The target is large ribosomal subunit protein bL28.

Target sequence: MSRVCDITGQGKSFGNKVSHSNRKTKRTYLVNLHNVTLLSDILNRKFKFKVSSRTLRTIDYKGGFDLYLLNTSSRKLTDKAQKIKKLVKNAVAKGVKVSL

Starting minibinder sequence: SPEGKVDRMLKRIKENPEEYKKLVKNGDLEAFREMAREVLPDASPEDVEFYGKAVFIHLAKKLARQQ

Predicted structure:
């Protein structure tokens, strides 16, 4: 069970240089992680992730997974999320066809 | 810096959601580019094109799924 968000990597930091006084410091960021399926409308694909409640709210506020990825610095994303962001960017550049 | 660009575009859309639905249904991508220029005044032409297109495609796909 991962203790960090699959999208942002936020959660407990193991091996972090602050680990001593905080063996887990009492004010640590224990995040609620949810197993969710995130839909990419642009890719027309579903992805299963373990995601923090905070990140889920941010995704919803940003208008969905695709727009969240495009609006989020790659530096703040996990490698897994960065790969999907790249796929989304490429799909936008090519012009994805949409049937209305 | 780039964070918040989508937020500003979505805010504009939420202020007039039916108008933007109509624009998507009519295929009016240029309207989305113009909106991007307005809400992202410091954005490069490349960013205007990219974000206008990205938000247009997102809304078009979302509408297609809800029919």
């Amino acid at each position: 069970m991962s203790r960090v968000c699959d999208i942002t990597g936020q959660g407990k930091s193991f091996g972090n240089k602050v680990s001593h006084s905080n063996r887990k410091t009492k004010r640590t960021y224990l995040v609620n992680l949810h197993n969710v399926t995130l839909l990419s409308d642009i890719l027309n694909r579903k992805f299963k992730f373990k995601v923090s409640s905070r990140t889920l709210r941010t995704i919803d506020y940003k208008g969905g997974f695709d727009l969240y990825l495009l609006n989020t610095s790659s530096r703040k994303l996990t490698d897994k999320a960065q790969k999907i962001k790249k796929l989304v960017k490429n799909a936008v550049a090519k012009g994805v066809k949409v049937s209305l | 810096s780039p964070e918040g660009k989508v937020d500003r575009m979505l805010k504009r859309i939420k202020e007039n959601p039916e108008e933007y639905k109509k624009l998507v249904k009519n295929g009016d991508l240029e309207a989305f580019r113009e909106m991007a220029r307005e809400v992202l005044p410091d954005a490069s032409p490349e960013d205007v094109e990219f974000y206008g297109k990205a938000v247009f495609i997102h809304l078009a796909k979302k509408l297609a799924r809800q029919q």

All structures and outcomes here come from comparing computed predictions, and none is measured.

The first mutant changes binder Lys14 to Arg, Glu15 to Ala, Lys25 to Leu and Lys53 to Arg. The predicted outcome for engagement of the target is an improvement. In helix 1, Arg14 hydrogen-bonds to the backbone of target Tyr61, which the lysine only grazes. In helix 4, Arg53 keeps the lysine's contacts with target Val92 and Ala93, while Ala15 and Leu25 make no lasting contact. The new bond may help, but no substitution can be credited alone. This mutant becomes the parent sequence, the base for further changes.

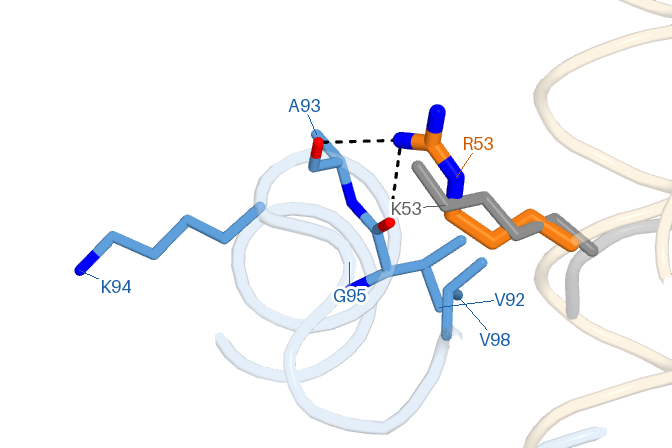
Lys53 to Arg near target Val92 and Ala93, with the old side chain gray, the new one orange and target residues blue. In every panel, a dashed line is a polar contact in that particular model; a bond that most other predictions lack is treated as absent in the text.

Binder His58 to Ser, in helix 4, is expected to bind more tightly than the parent sequence. Serine gives up a hydrogen bond to the backbone of target Gly63 but still touches target Leu67. Elsewhere, binder Arg14 settles against target Tyr61, and binder Leu10 leaves target Leu67. The smaller side chain may let the helices seat better. Ser58 is kept.

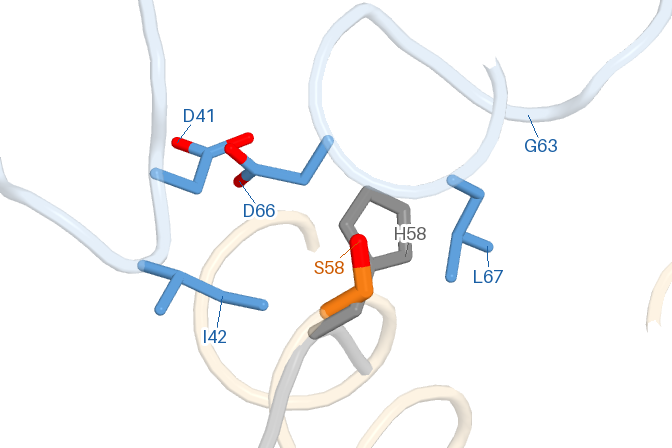
His58 to Ser beside target Gly63 and Leu67.

The binder Asp7 to Asn mutant should, by prediction, bind far less avidly than the parent sequence. From helix 1, Asp7 lies against target Lys62, forms a salt bridge with it and hydrogen-bonds to target Asn71. With asparagine, the binder cannot be placed reliably. Since the two side chains are similar in size, the negative charge is probably what matters. Asp7 stays.

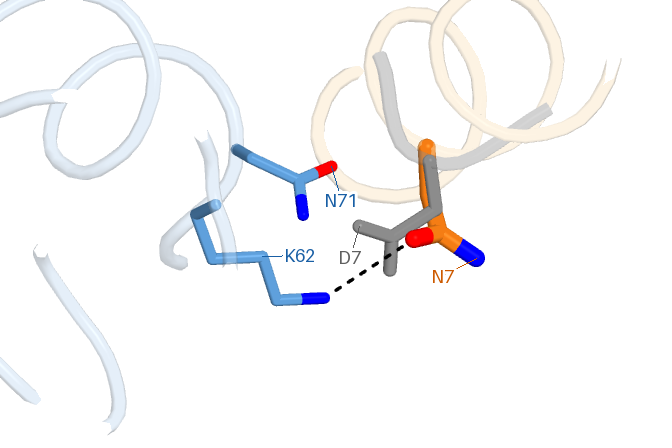
Asp7 to Asn with target Lys62 and Asn71.

For binder Ile57 to Glu, modelled affinity is severely compromised. Ile57 extends from helix 4 onto target Ile42, Val96 and Val98, whereas glutamate finds no stable partner. Binder Arg53 picks up target Val96 but loses its backbone hydrogen bonds to target Val92 and Ala93. Burying a carboxylate in this hydrophobic patch is likely too costly, and Ile57 is retained.

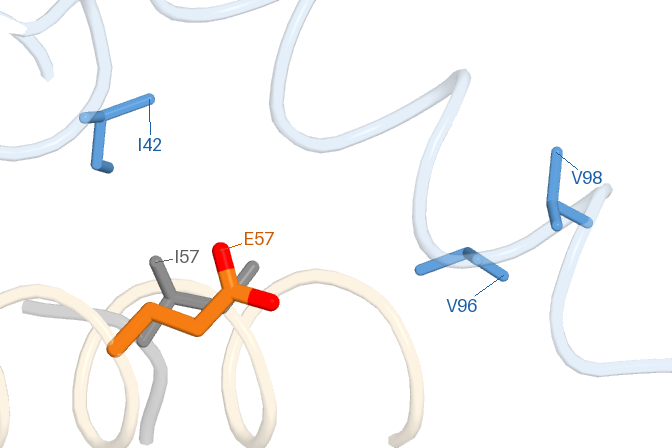
Ile57 to Glu with target Ile42, Val96 and Val98.

With binder Arg53 to Asp and Lys62 to Tyr, computed affinity declines sharply. In the parent sequence, these helix 4 residues hydrogen-bond to the target backbone, the first at Val92 and Ala93 and the second at Gly63. The mutant has no dependable binding arrangement. Losing positively charged hydrogen-bond donors is a plausible cause, though the two effects cannot be separated, and neither substitution is kept.

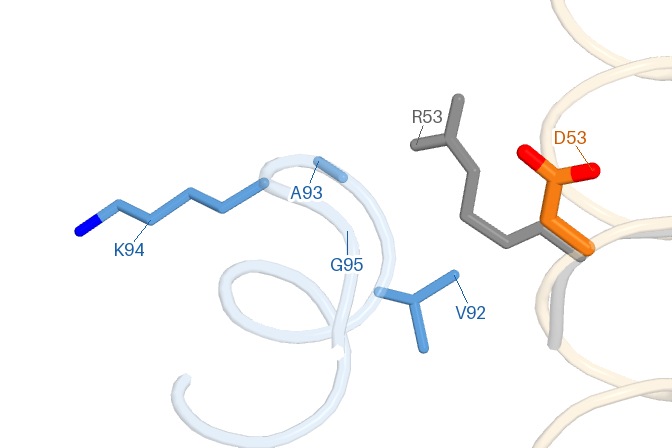
Arg53 to Asp, overlaid on the parent pose near target Val92 and Ala93.

Next comes binder Glu3 to Leu with Phe50 to Arg, a pair predicted to impair binding greatly. Glu3, in the opening loop, forms a salt bridge with target Lys76, and Phe50, in helix 4, rests against target Leu70, Lys89 and Val92. The mutant's position on the target is uncertain. It removes a charge pair and puts a charge on a largely nonpolar surface, and either could be responsible. Both substitutions are dropped.

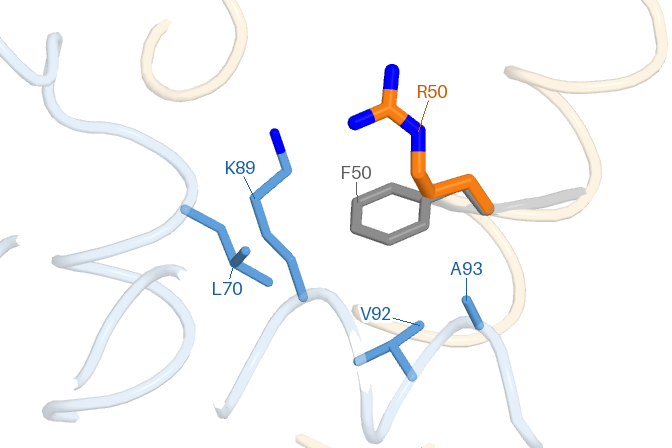
Phe50 to Arg, overlaid on the parent pose with target Leu70, Lys89 and Val92.

The predicted outcome of binder Lys62 to Leu is a large loss of engagement. Leucine's side chain cannot replace the lysine's hydrogen bond to the backbone of target Gly63, and no well-defined complex emerges. This suggests a need for the lysine's amine, consistent with the earlier mutant carrying tyrosine here. The lysine stays.

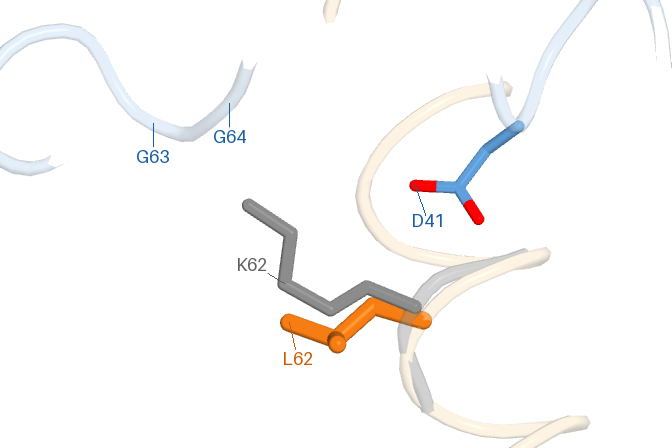
Binder Lys62 to Leu near target Asp41, Gly63 and Gly64.

One would expect binder Phe50 to Lys to bind much more weakly than the parent sequence. The ring that covers target Leu70, Lys89 and Val92 is gone, and the docking becomes unreliable. A positive charge probably suits neither the hydrophobic residues nor the neighbouring target lysine, so Phe50 remains.

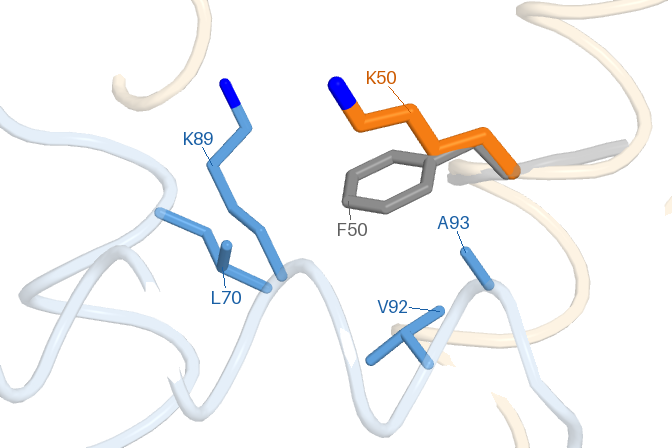
Phe50 to Lys, superimposed on the parent pose beside target Leu70, Lys89 and Val92.

The mutant combining binder Arg14 to Glu and Phe50 to Trp is predicted to bind far less avidly. It alters the residues facing target Tyr61 and the target's Leu70 patch, and yields no trustworthy structure of the complex. Tryptophan may be too bulky, or the charge reversal may be harmful. The parent sequence stands.

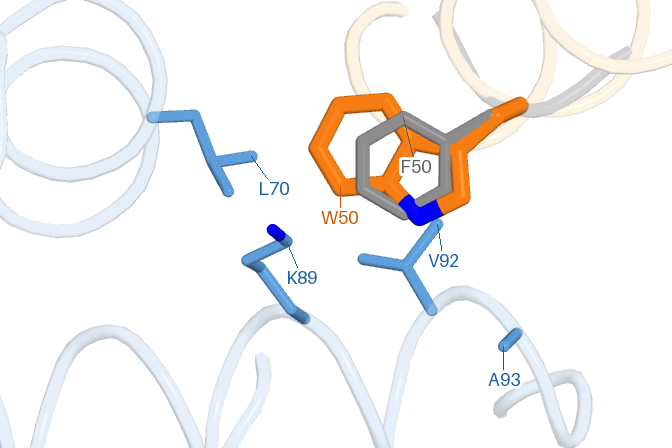
Phe50 to Trp, laid onto the parent pose near target Leu70, Lys89 and Val92.

For binder Lys5 to Tyr with Met9 to Gln, both in helix 1, modelled affinity is improved. Tyr5 only brushes target Asn71, as the lysine does, and position 9 has no lasting contact in either form. Farther away, binder Phe50 gains target Ala93 and binder Lys61 gains target Val96. The substituted residues' own contacts do not explain the gain. Both join the parent sequence.

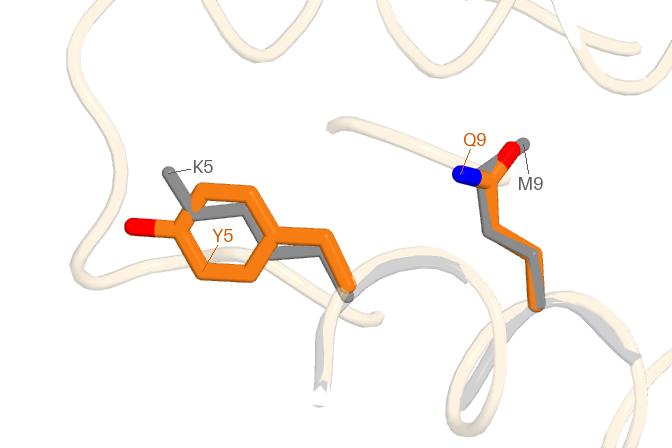
Lys5 to Tyr and Met9 to Gln, with no target residue near enough to draw.

With binder Arg14 to Tyr, computed affinity holds roughly steady. Tyrosine also hydrogen-bonds to the backbone of target Tyr61, which suggests that reaching this backbone matters more than carrying a positive charge. Arg14 stays in place.

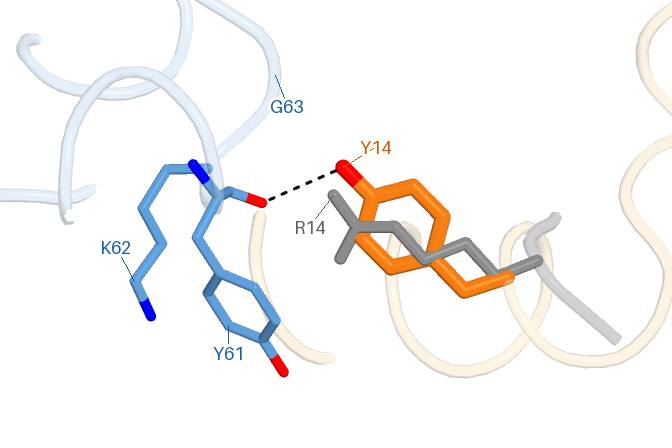
Arg14 to Tyr beside target Tyr61, Lys62 and Gly63.

Binder Tyr5 to Thr merits a look because it is predicted to weaken binding. Both residues merely skim target Asn71, but binder Lys61 loses the contact with target Val96 that arrives with Tyr5 and Gln9. Tyrosine may therefore influence the binder's seating indirectly, and it is retained.

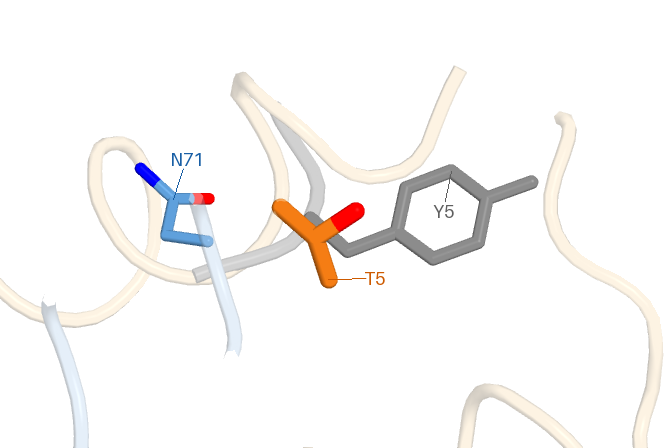
Tyr5 to Thr near target Asn71.

The computed outcome of binder Ser58 to Arg is a heavy loss of engagement. Serine sits against target Leu67, whereas the arginine mutant finds no convincing fit. Serine now outperforms both histidine and arginine, implying that space here is limited. Ser58 stays.

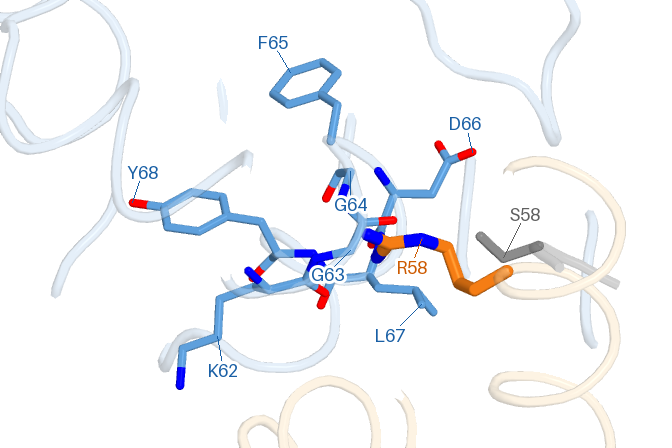
Ser58 to Arg, overlaid on the parent pose near target Gly63, Asp66 and Leu67.

Binder Ala54 to Glu is expected to bind much more weakly than the parent sequence. The alanine's methyl group, on helix 4, touches target Val92. Glutamate holds no steady contact, and the binder adopts a different pose, probably because a larger, charged group cannot occupy this nonpolar spot. The substitution is discarded.

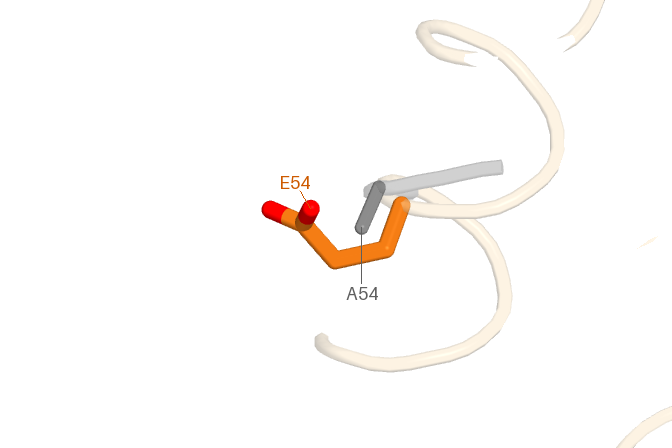
Ala54 to Glu, with the parent binder laid onto the mutant's pose and no target residue near enough to draw.

A mutant carrying binder Asp7 to Ser, Arg53 to Lys, Ile57 to Leu and Lys62 to Met should, as modelled, bind far less avidly. Its placement is unresolved. It removes the groups that bond to target Lys62, Asn71 and Gly63, and reshapes those touching target Val92, Ile42 and Val96. Earlier single mutants make binder positions 7 and 62 likely contributors, without clearing the others. None is adopted.

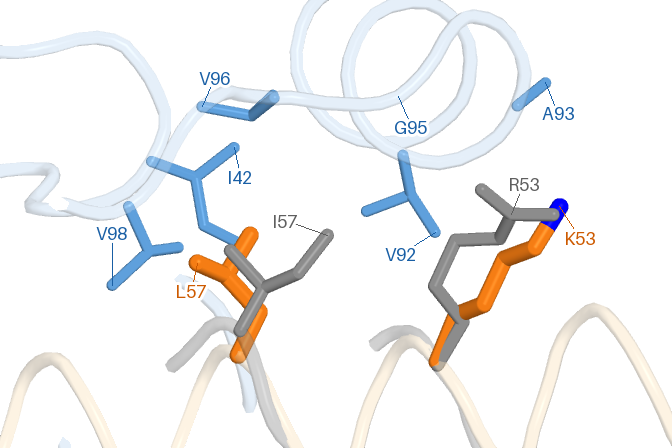
Arg53 to Lys and Ile57 to Leu, laid onto the parent pose with target Ile42, Val92 and Val96.

For binder Ala54 to Tyr, predicted affinity is badly compromised. A large ring replaces the methyl group against target Val92, and the complex is no longer clearly defined. Since neutral tyrosine and charged glutamate both fare poorly, size is the likely shared problem. Ala54 remains.

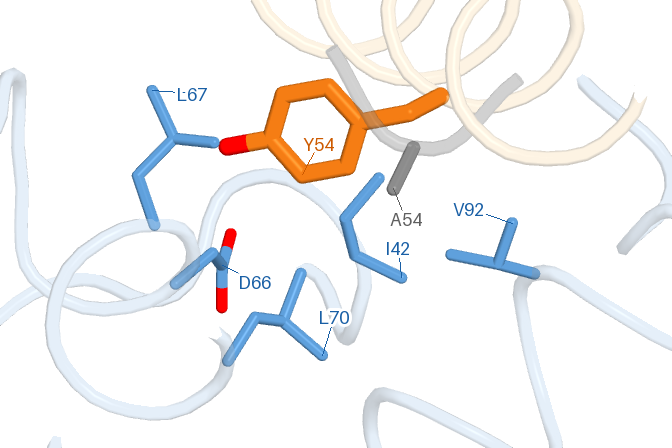
Ala54 to Tyr among target Ile42, Leu67, Leu70 and Val92.

With binder Glu3 to His and Ala60 to Met, computed affinity falls steeply. Histidine removes the acid that pairs with target Lys76, and methionine adds bulk where helix 4 meets target Val98. No reliable pose is available to show which matters more, and both are set aside.

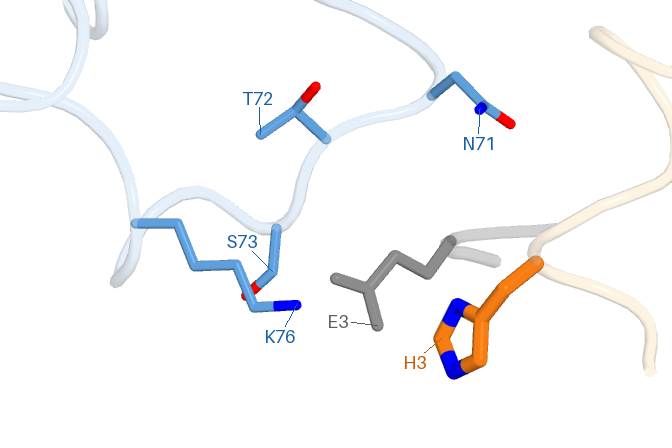
Glu3 to His, superimposed on the parent pose near target Asn71 and Lys76.

Consider next binder Gln9 to Phe with Lys22 to Gln, in helices 1 and 2, which together are predicted to impair binding. Neither position has a steady target contact before or after. Even so, binder Glu3 loses its salt bridge to target Lys76, and binder Lys61 trades contact with target Ile42 and Val96 for a hydrogen bond to the backbone of target Asp41. Binder Arg53 also gains target Gly95. The effect seems indirect, and the parent sequence is unchanged.

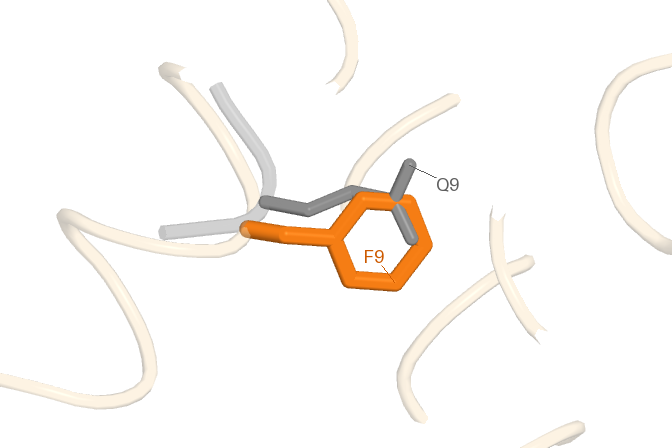
Gln9 to Phe, with no target residue close enough to show.

The predicted outcome of binder Val6 to Ile, in helix 1, is improved engagement. Valine touches target Leu67 and Asn71. Isoleucine keeps both neighbours and also reaches target Leu70, although a backbone hydrogen bond to Asn71 is lost. The extra carbon probably fills this hydrophobic surface more completely, and Ile6 is kept.

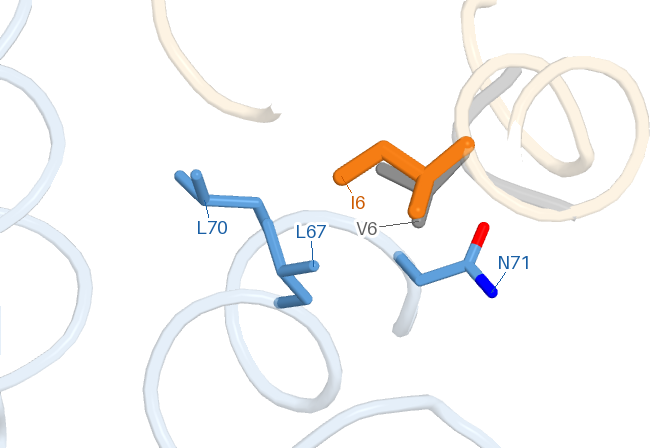
Val6 to Ile with target Leu67, Leu70 and Asn71.

This last mutant is the best design overall, with a confidently modelled interface and far better predicted binding than the start. It carries Lys5 to Tyr, Val6 to Ile, Met9 to Gln, Lys14 to Arg, Glu15 to Ala, Lys25 to Leu, Lys53 to Arg and His58 to Ser.

Final sequence: SPEGYIDRQLKRIRANPEEYKKLVLNGDLEAFREMAREVLPDASPEDVEFYGRAVFISLAKKLARQQ

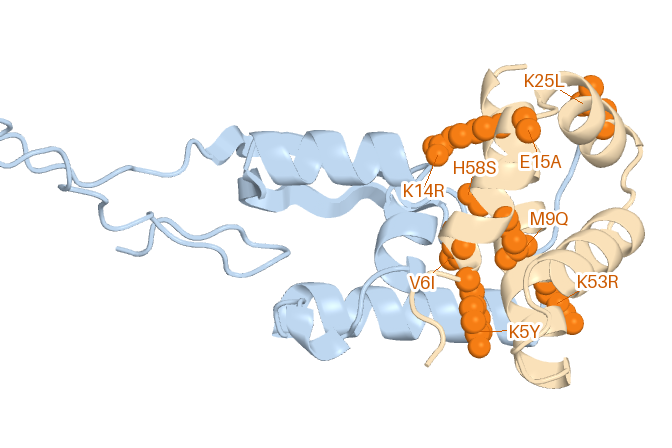
The final complex, with the target pale blue, the binder pale orange and side chains that differ from the start as orange spheres.

Against this target, the predictions favor a binder whose helix 4 presents hydrophobic side chains interspersed with small ones. Binder Phe50 covers target Leu70, Lys89, Val92 and Ala93, and binder Ile57 meets target Ile42 and Val96, while binder Ala54 and Ser58 appear to allow a close approach. Farther along, binder Lys62 supplies a hydrogen bond to the backbone of target Gly63. Binder Lys61 and Arg65 engage the region around target Asp41, though neither is tested by substitution.

At the start of the binder, the predictions favor isoleucine at position 6, aspartate at 7 to pair with target Lys62, and a long hydrogen-bonding side chain, arginine or tyrosine, at 14. They also prefer tyrosine to threonine at 5. Binder Glu3, which pairs with target Lys76, seems worth keeping, although it is never changed alone. The changes to avoid in the binder are charge at 50 or 57, bulk at 54 or 58, and loss of the acid at 7 or the amine at 62.